# Shaping a minibinder for UPF0102 protein IMX26_04415

The target is the bacterial UPF0102 protein IMX26_04415.

Target sequence: MSYNIVLGARGEKLACKYLKHKGYKIIETNFRCKLGEIDIIAEHRDTLVFVEVKTRTGDKYGLPQEAITNHKKLKIKRTAQFYMASKHIDMQLFLFRFDCIALVLKKGSNRPEYFRHIKNIYL

Starting binder: DARLDRMLAKLYAIKAKYPGVHDVIWVEVDQAAGTFEVEVEIREADDPEAGREAFRQAQEVIQ

Predicted structure:
């Protein structure tokens, strides 16, 4: 298993733990279809939340590498639309949003040093 | 944005002063509201006094 796959899996687990602690209900992780993938699908209050998780090692935080291209934004949106259609969720009746969680692990460790949860990344 | 960046720089400077203290910086940003919230949690400290001092300094930054 490659380092990036292991790092991503660790970051996703920590993000799920964070979200649960904040009162989110985790519905599904690693949703994949022909249009793309979504790391975490959760519910918070009345809102369906589609979450991207970005994990790094080192001492970098708050850097502008969280930019998401317009192509990537469209892909994530289409994937979420497919998910909602496949679950018979009417987008006209349900609130939904897109969030990002960026976290940094100490190099050579599973210990988090920084968590950044950004709500409504596709306004 | 610039305010958050300045706050984080100060918090990381504190982290560097106390290498035996394991802390976690938590940031929540609400782009719709244009607001943010920052918390610091001390997980472990080799020297408890260093942990308390690091936490105190972090709280002064966050206020």
């Amino acid at each position: 298993m490659s380092y990036n796959i292991v790092l991503g899996a660790r970051g996703e687990k920590l993000a799920c733990k964070y979200l649960k602690h904040k009162g989110y209900k985790i519905i599904e992780t690693n949703f994949r279809c022909k249009l793309g993938e979504i790391d975490i699908i959760a519910e918070h209050r009345d809102t369906l939340v589609f979450v991207e998780v970005k994990t790094r090692t080192g001492d970098k935080y708050g850097l502008p590498q969280e930019a998401i291209t317009n192509h990537k934004k469209l892909k994530i949106k289409r994937t979420a639309q497919f998910y909602m259609a496949s679950k018979h969720i009417d987008m006209q009746l349900f609130l939904f949003r897109f969030d990002c969680i960026a976290l940094v692990l100490k190099k050579g460790s599973n210990r988090p040093e920084y968590f950044r949860h950004i709500k409504n990344i596709y306004l | 944005d610039a305010r958050l960046d300045r706050m984080l720089a100060k918090l990381y400077a504190i982290k560097a002063k106390y290498p035996g203290v394991h802390d976690v910086i938590w940031v929540e940003v609400d782009q719709a509201a244009g607001t943010f919230e920052v918390e610091v949690e001390i997980r472990e400290a080799d020297d408890p006094e260093a942990g308390r001092e690091a936490f105190r300094q972090a709280q002064e930054v966050i206020q």

Every structure and binding outcome here is predicted by computation, not measured.

## The first strand and its surroundings

How does the starting binder respond to E28K + Q31N + E39I?

It comes out far behind in the prediction, with no reliable bound structure. On the binder's first strand, E28 had formed a salt bridge with target K119. Loop residue Q31 had rested on target I118, while E39 on the second strand had no steady partner. This step cannot separate the three swaps, and the starting binder remains the working design.

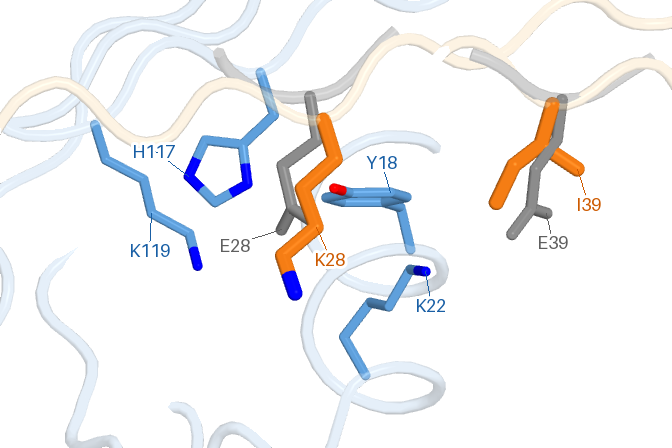
E28K and E39I laid onto the earlier pose near target Y18, K22, H117 and K119, with old side chains gray, new ones orange and target residues blue. Dashes in these pictures mark polar contacts in a single prediction; the text follows the consensus of the predictions, so the two can differ.

What does L4R do in the binder's first helix?

The variant falls far behind in the prediction and is dropped. Binder L4 only grazes target R116, and with arginine there the complex cannot be modelled with confidence. So faint a contact explains little, though a positive charge near R116, or the loss of a leucine that supports the helix, could be responsible.

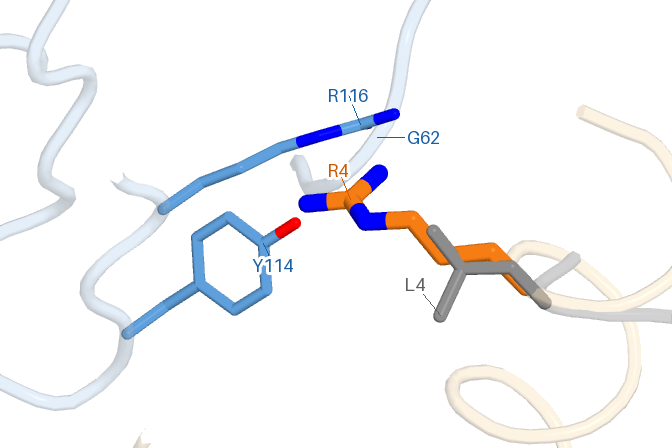
L4R laid onto the earlier pose, with target G62, Y114 and R116.

What happens with E28K alone?

This too comes out far behind in the prediction, without a dependable docking position. The swap puts a positive lysine where the binder's glutamate paired with target K119, probably turning attraction into repulsion. That would be enough to account for the first step, without clearing its other swaps.

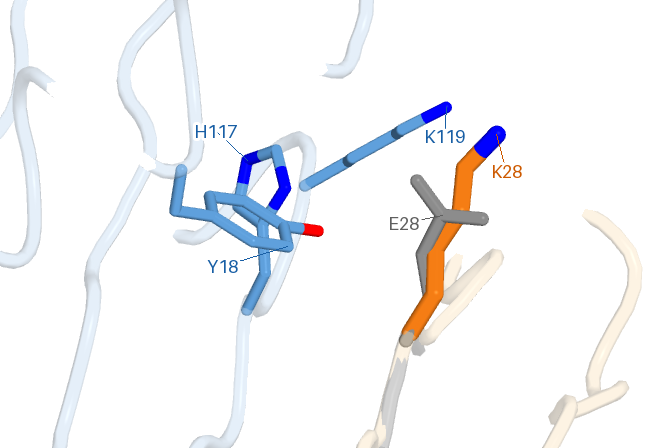
E28K laid onto the earlier pose, with target Y18, H117 and K119.

How does W26V, on the same strand, compare?

It comes out level in the prediction, so the working design keeps W26. The much smaller valine still lies against target Y18 and F115, suggesting that a modest hydrophobic group is enough. Binder E28 leaves target K119 to hydrogen-bond with target Y18, and binder E39 gains a salt bridge with target K22. The E28 bridge therefore looks replaceable, even though reversing the charge is costly.

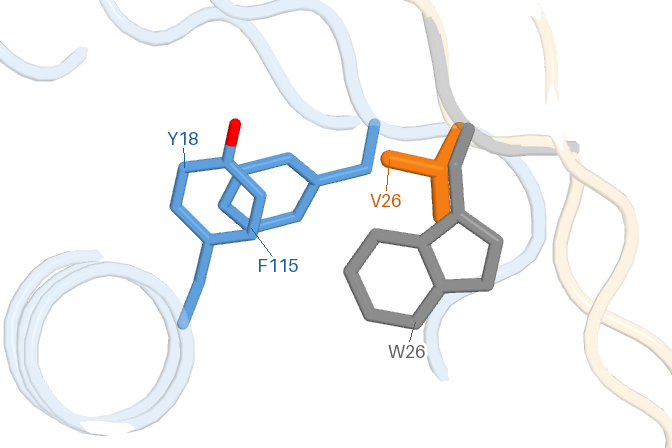
W26V with target Y18 and F115.

And V27F, one position along?

The prediction puts it far behind, and valine stays. Binder V27 nestles against target Y114 and R116 while its backbone hydrogen-bonds to target F115 and H117, pairing the two proteins' strands. With phenylalanine, no convincing complex emerges. The ring is probably too bulky to let the backbones meet.

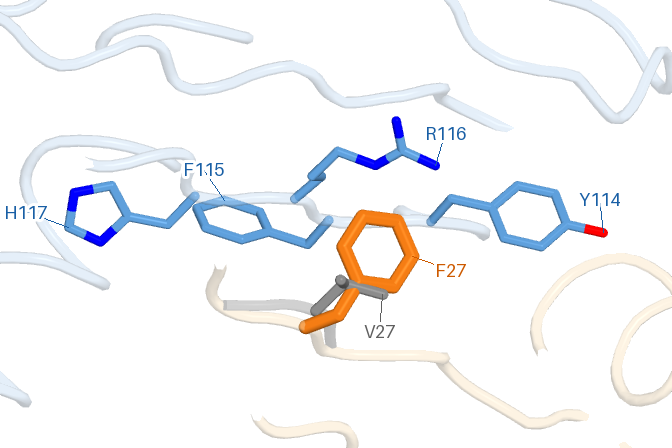
V27F with target Y114, F115, R116 and H117.

## The second strand and nearby positions

What follows from E44Q on the binder's second strand?

The variant runs about even in the prediction and is not kept. Binder E44 had a salt bridge with target R111, which the neutral glutamine only brushes. Binder H22 also loses its hydrogen bond to the backbone of target P112. Neither contact appears essential.

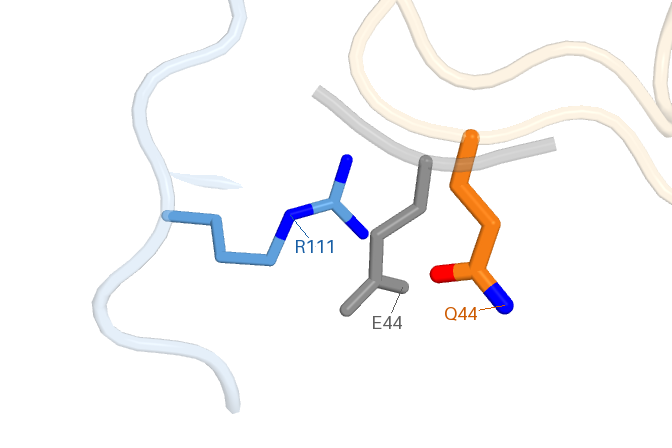
E44Q with target R111.

How does the binder fare with K15V + V29Y + A32H?

It lands far behind in the prediction, with no trustworthy pose, and all three swaps are discarded. Binder K15 had leaned on target E113 from the helix, and A32 on target N120 from the loop. Binder V29 had sat against target I118, its backbone bonded to target H117 and K119. Crowding of the paired strands by tyrosine is plausible, but no single swap can be blamed.

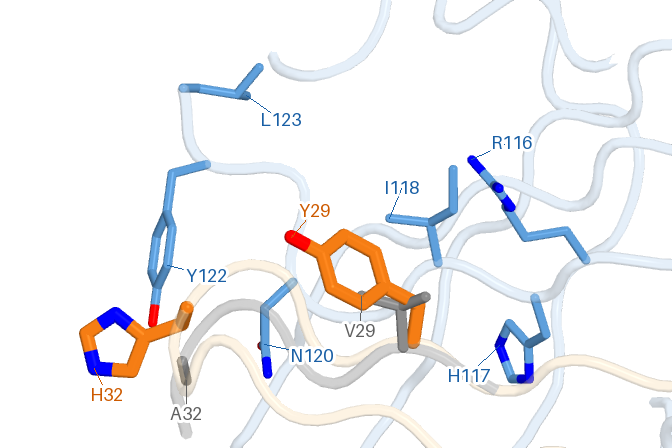
V29Y and A32H with target R116, H117, I118, N120, Y122 and L123.

What is the effect of R43Y on the second strand?

It comes out ahead in the prediction and becomes the working design. Binder R43 hardly reached target P112, whereas the tyrosine lies against target R111. An aromatic ring can stack with arginine, and the swap also removes a positive charge from its vicinity, so both effects may help.

The neighbours rearrange as well. Binder E41 takes over the salt bridge to R111 from E44, binder H22 leaves target R111 and P112 to hydrogen-bond with target K106, and binder V29 gains contact with target R116.

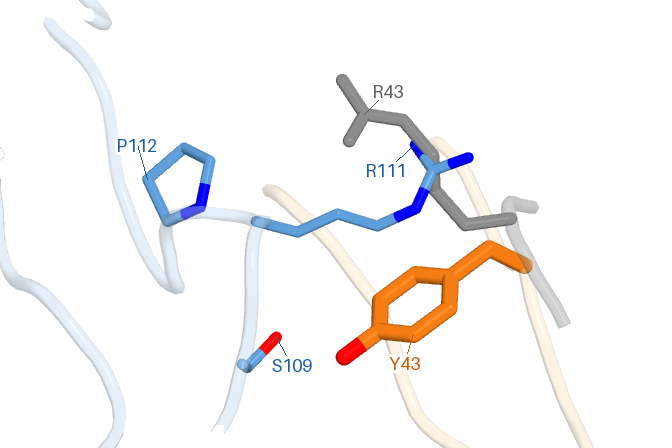
R43Y with target S109, R111 and P112.

With that in place, what about L8A + V29L + Y43E?

The combination comes out behind in the prediction and is set aside. In the binder's helix, the shortened residue 8 touches target L63 in place of Y114. Binder L29 keeps its backbone bonds and target I118 but loses R116. Binder E43 scarcely meets target R111, and the binder's E41 salt bridge and H22 hydrogen bond disappear. New contacts from binder Y12, K15 and D30 apparently do not compensate, though the cost cannot be assigned to one swap.

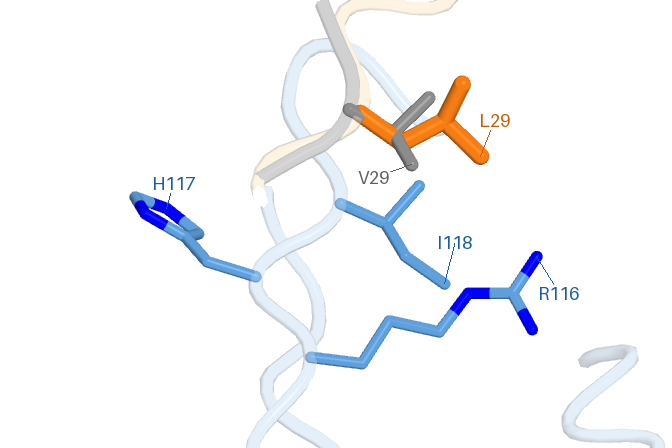
V29L with target R116, H117 and I118.

## The helix face and the first strand

Does Y12F in the first helix make a difference?

Yes, it moves ahead in the prediction and joins the working design. Binder Y12 had rested on target L63, and the phenylalanine settles against target Y114, while binder V29 loses its contact with target R116. Without the hydroxyl, the ring probably fits this largely hydrophobic patch better, since a buried hydroxyl is costly unless it finds a partner.

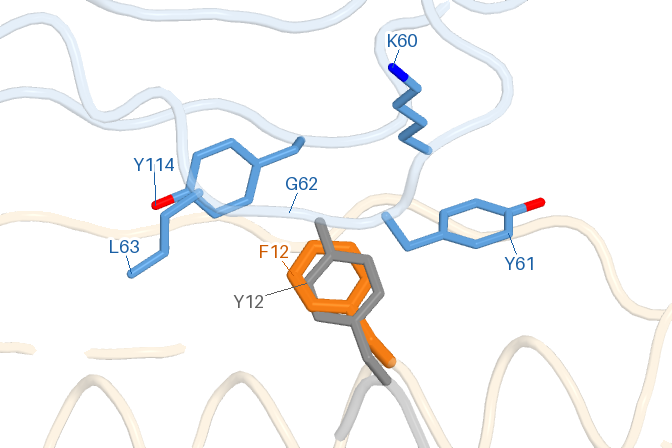
Y12F with target K60, Y61, G62, L63 and Y114.

Where does L4S + F12Q + H22E leave the binder?

It ends up far behind in the prediction, with no credible bound arrangement, so the working design stands. The swaps remove the binder's F12 ring from target Y114, replace the histidine bonded to target K106, and shorten L4 near target R116. Making two hydrophobic helix positions polar could weaken both the fold and the interface, but the individual effects are unresolved.

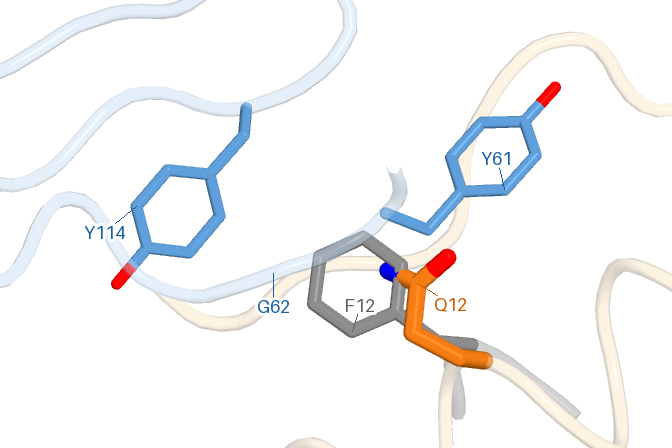
F12Q laid onto the earlier pose, with target Y61, G62 and Y114.

What does A16E do, further along the helix?

It finishes level in the prediction, and alanine is retained. Binder A16 had no consistent partner, while the longer glutamate reaches target Y61. An added contact does not necessarily improve predicted binding.

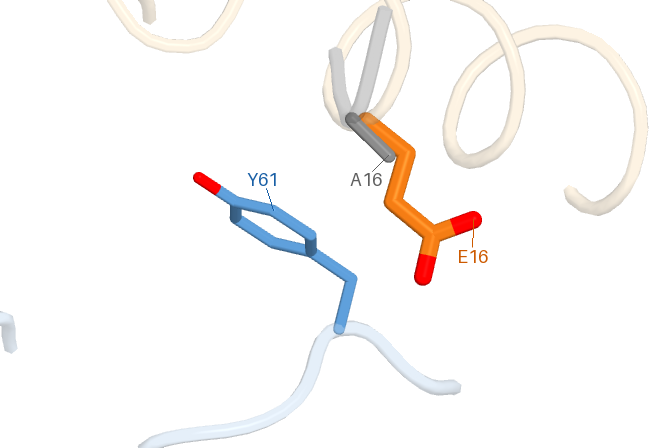
A16E with target Y61.

What if the swaps are A16E + D23S + A33T?

Together they come out ahead in the prediction, and all three enter the working design. Their own contacts do not explain why. Binder E16 just skims target Y61, S23 on the first strand stays as marginal to target P112 and E113 as the aspartate was, and T33 in the loop has no steady partner.

Elsewhere, binder K15 gains a salt bridge with target E113, and binder D30 a hydrogen bond with target N120. Removing a negative charge near E113 might help, but neither D23S nor A33T is tested alone.

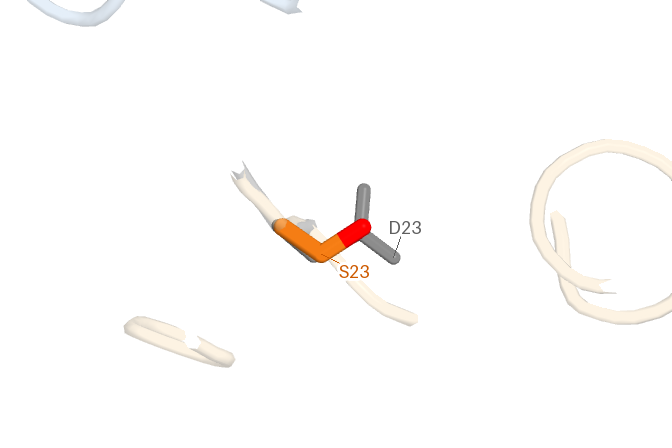
D23S, with no target residue close enough to be drawn.

## Positions along the second strand and helix

How does Y43W on the second strand compare?

The two come out about equal in the prediction, so tyrosine stays. The binder's tryptophan rests on target R111 just as the tyrosine does. This suggests that an aromatic face is what matters, with nothing gained from a larger one.

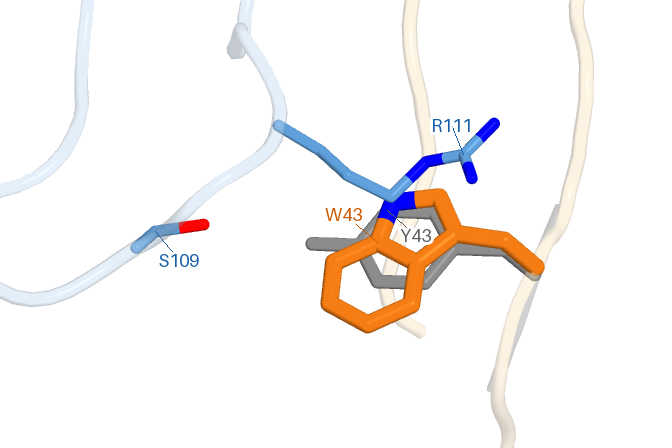
Y43W with target S109 and R111.

What comes of K15L in the helix?

It drops far behind in the prediction and is not adopted. Leucine cannot keep binder K15's salt bridge with target E113 and contacts target P112 instead. Binder F12 also reaches P112, and binder E16 pairs with target R111. Meanwhile binder V24 loses P112, and binder E41 and Y43 both lose R111. The binder seems to shift, which suggests that the lysine helps hold it in position.

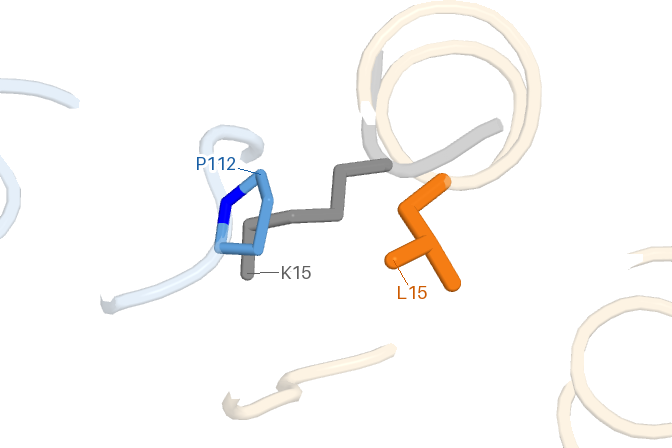
K15L with target P112, the old binder laid onto the new pose.

What does Y43E do by itself?

It comes out behind in the prediction, leaving the working design unchanged. Although opposite in charge to target R111, binder E43 makes only glancing contact with it. The salt bridge to R111 simply passes from binder E41 to E44. With acidic partners already nearby, the arginine probably gains more from a ring than from another carboxylate.

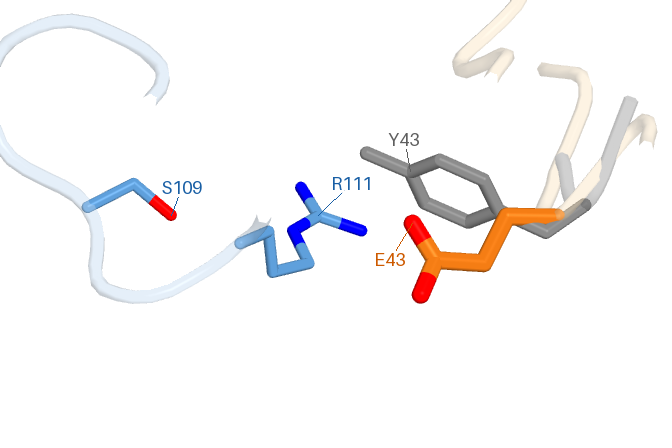
Y43E with target S109 and R111.

How does the helix take E16G?

The prediction has it level, and E16 is kept. The binder's faint contact with target Y61 vanishes at no evident cost. Alanine, glutamate and glycine have now given similar results in single swaps, so this position appears to contribute little.

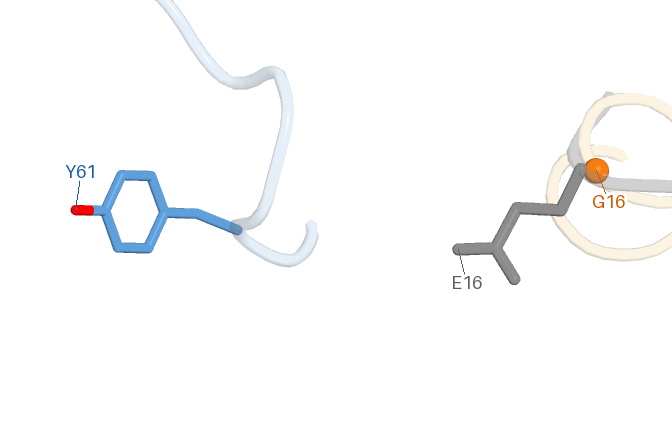
E16G with target Y61.

What is the result of L8Y + D30E + A32N?

This variant comes out behind in the prediction and is not carried forward. Binder L8 had fitted against target L63 and Y114, whereas the tyrosine keeps Y114 and trades L63 for target Y61 and G62. Binder E30 preserves the hydrogen bond to target N120, and binder N32 still rests on that residue. A poorer fit at position 8 is possible, but the swaps are not isolated.

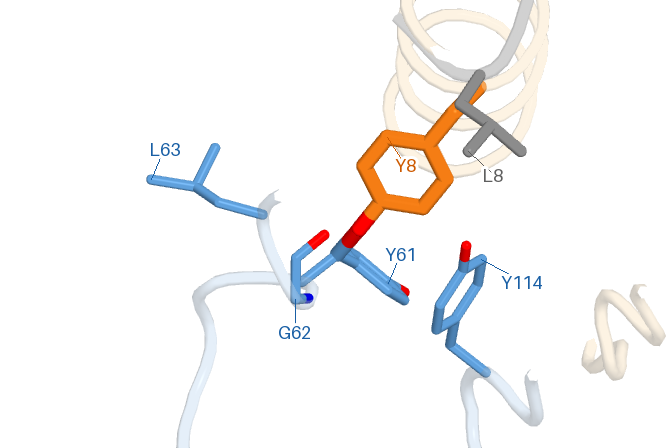
L8Y with target Y61, G62, L63 and Y114.

## What the target wants from a binder

The best design carries Y12F + A16E + D23S + A33T + R43Y. It comes out far ahead of the starting binder in the prediction, with a confidently modelled interface.

Final binder: DARLDRMLAKLFAIKEKYPGVHSVIWVEVDQATGTFEVEVEIYEADDPEAGREAFRQAQEVIQ

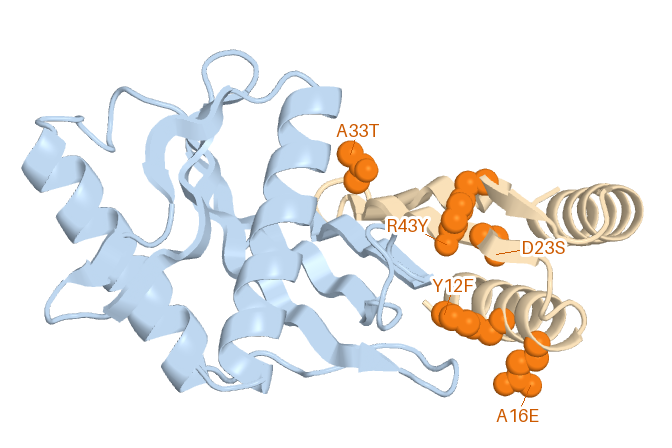
The whole final complex, with the target pale blue, the binder pale orange and side chains that differ from the start as orange spheres.

The predictions favor a binder strand paired with the target's strand from E113 to K119, through the backbones of binder I25, V27, V29 and Q31. Position 27 suits a compact hydrophobic side chain like valine, and a ring should be avoided there. Valine is also the safest choice at 29, although larger residues were tried only in combinations. Position 26 accepts tryptophan or valine against target Y18 and F115. Position 28, near target K119, favors glutamate over lysine.

On the binder's helix, the predictions favor hydrophobic L8 and F12 against the patch formed by target Y61, L63 and Y114, with phenylalanine preferred to tyrosine at 12. Position 15 does much better with lysine, facing target E113, than with leucine. Arginine should be avoided at position 4, while position 16 is tolerant.

Against target R111, the predictions favor tyrosine or tryptophan at binder position 43 over arginine or glutamate. Binder E41 supplies a salt bridge alongside the ring, and the charge at position 44 appears dispensable.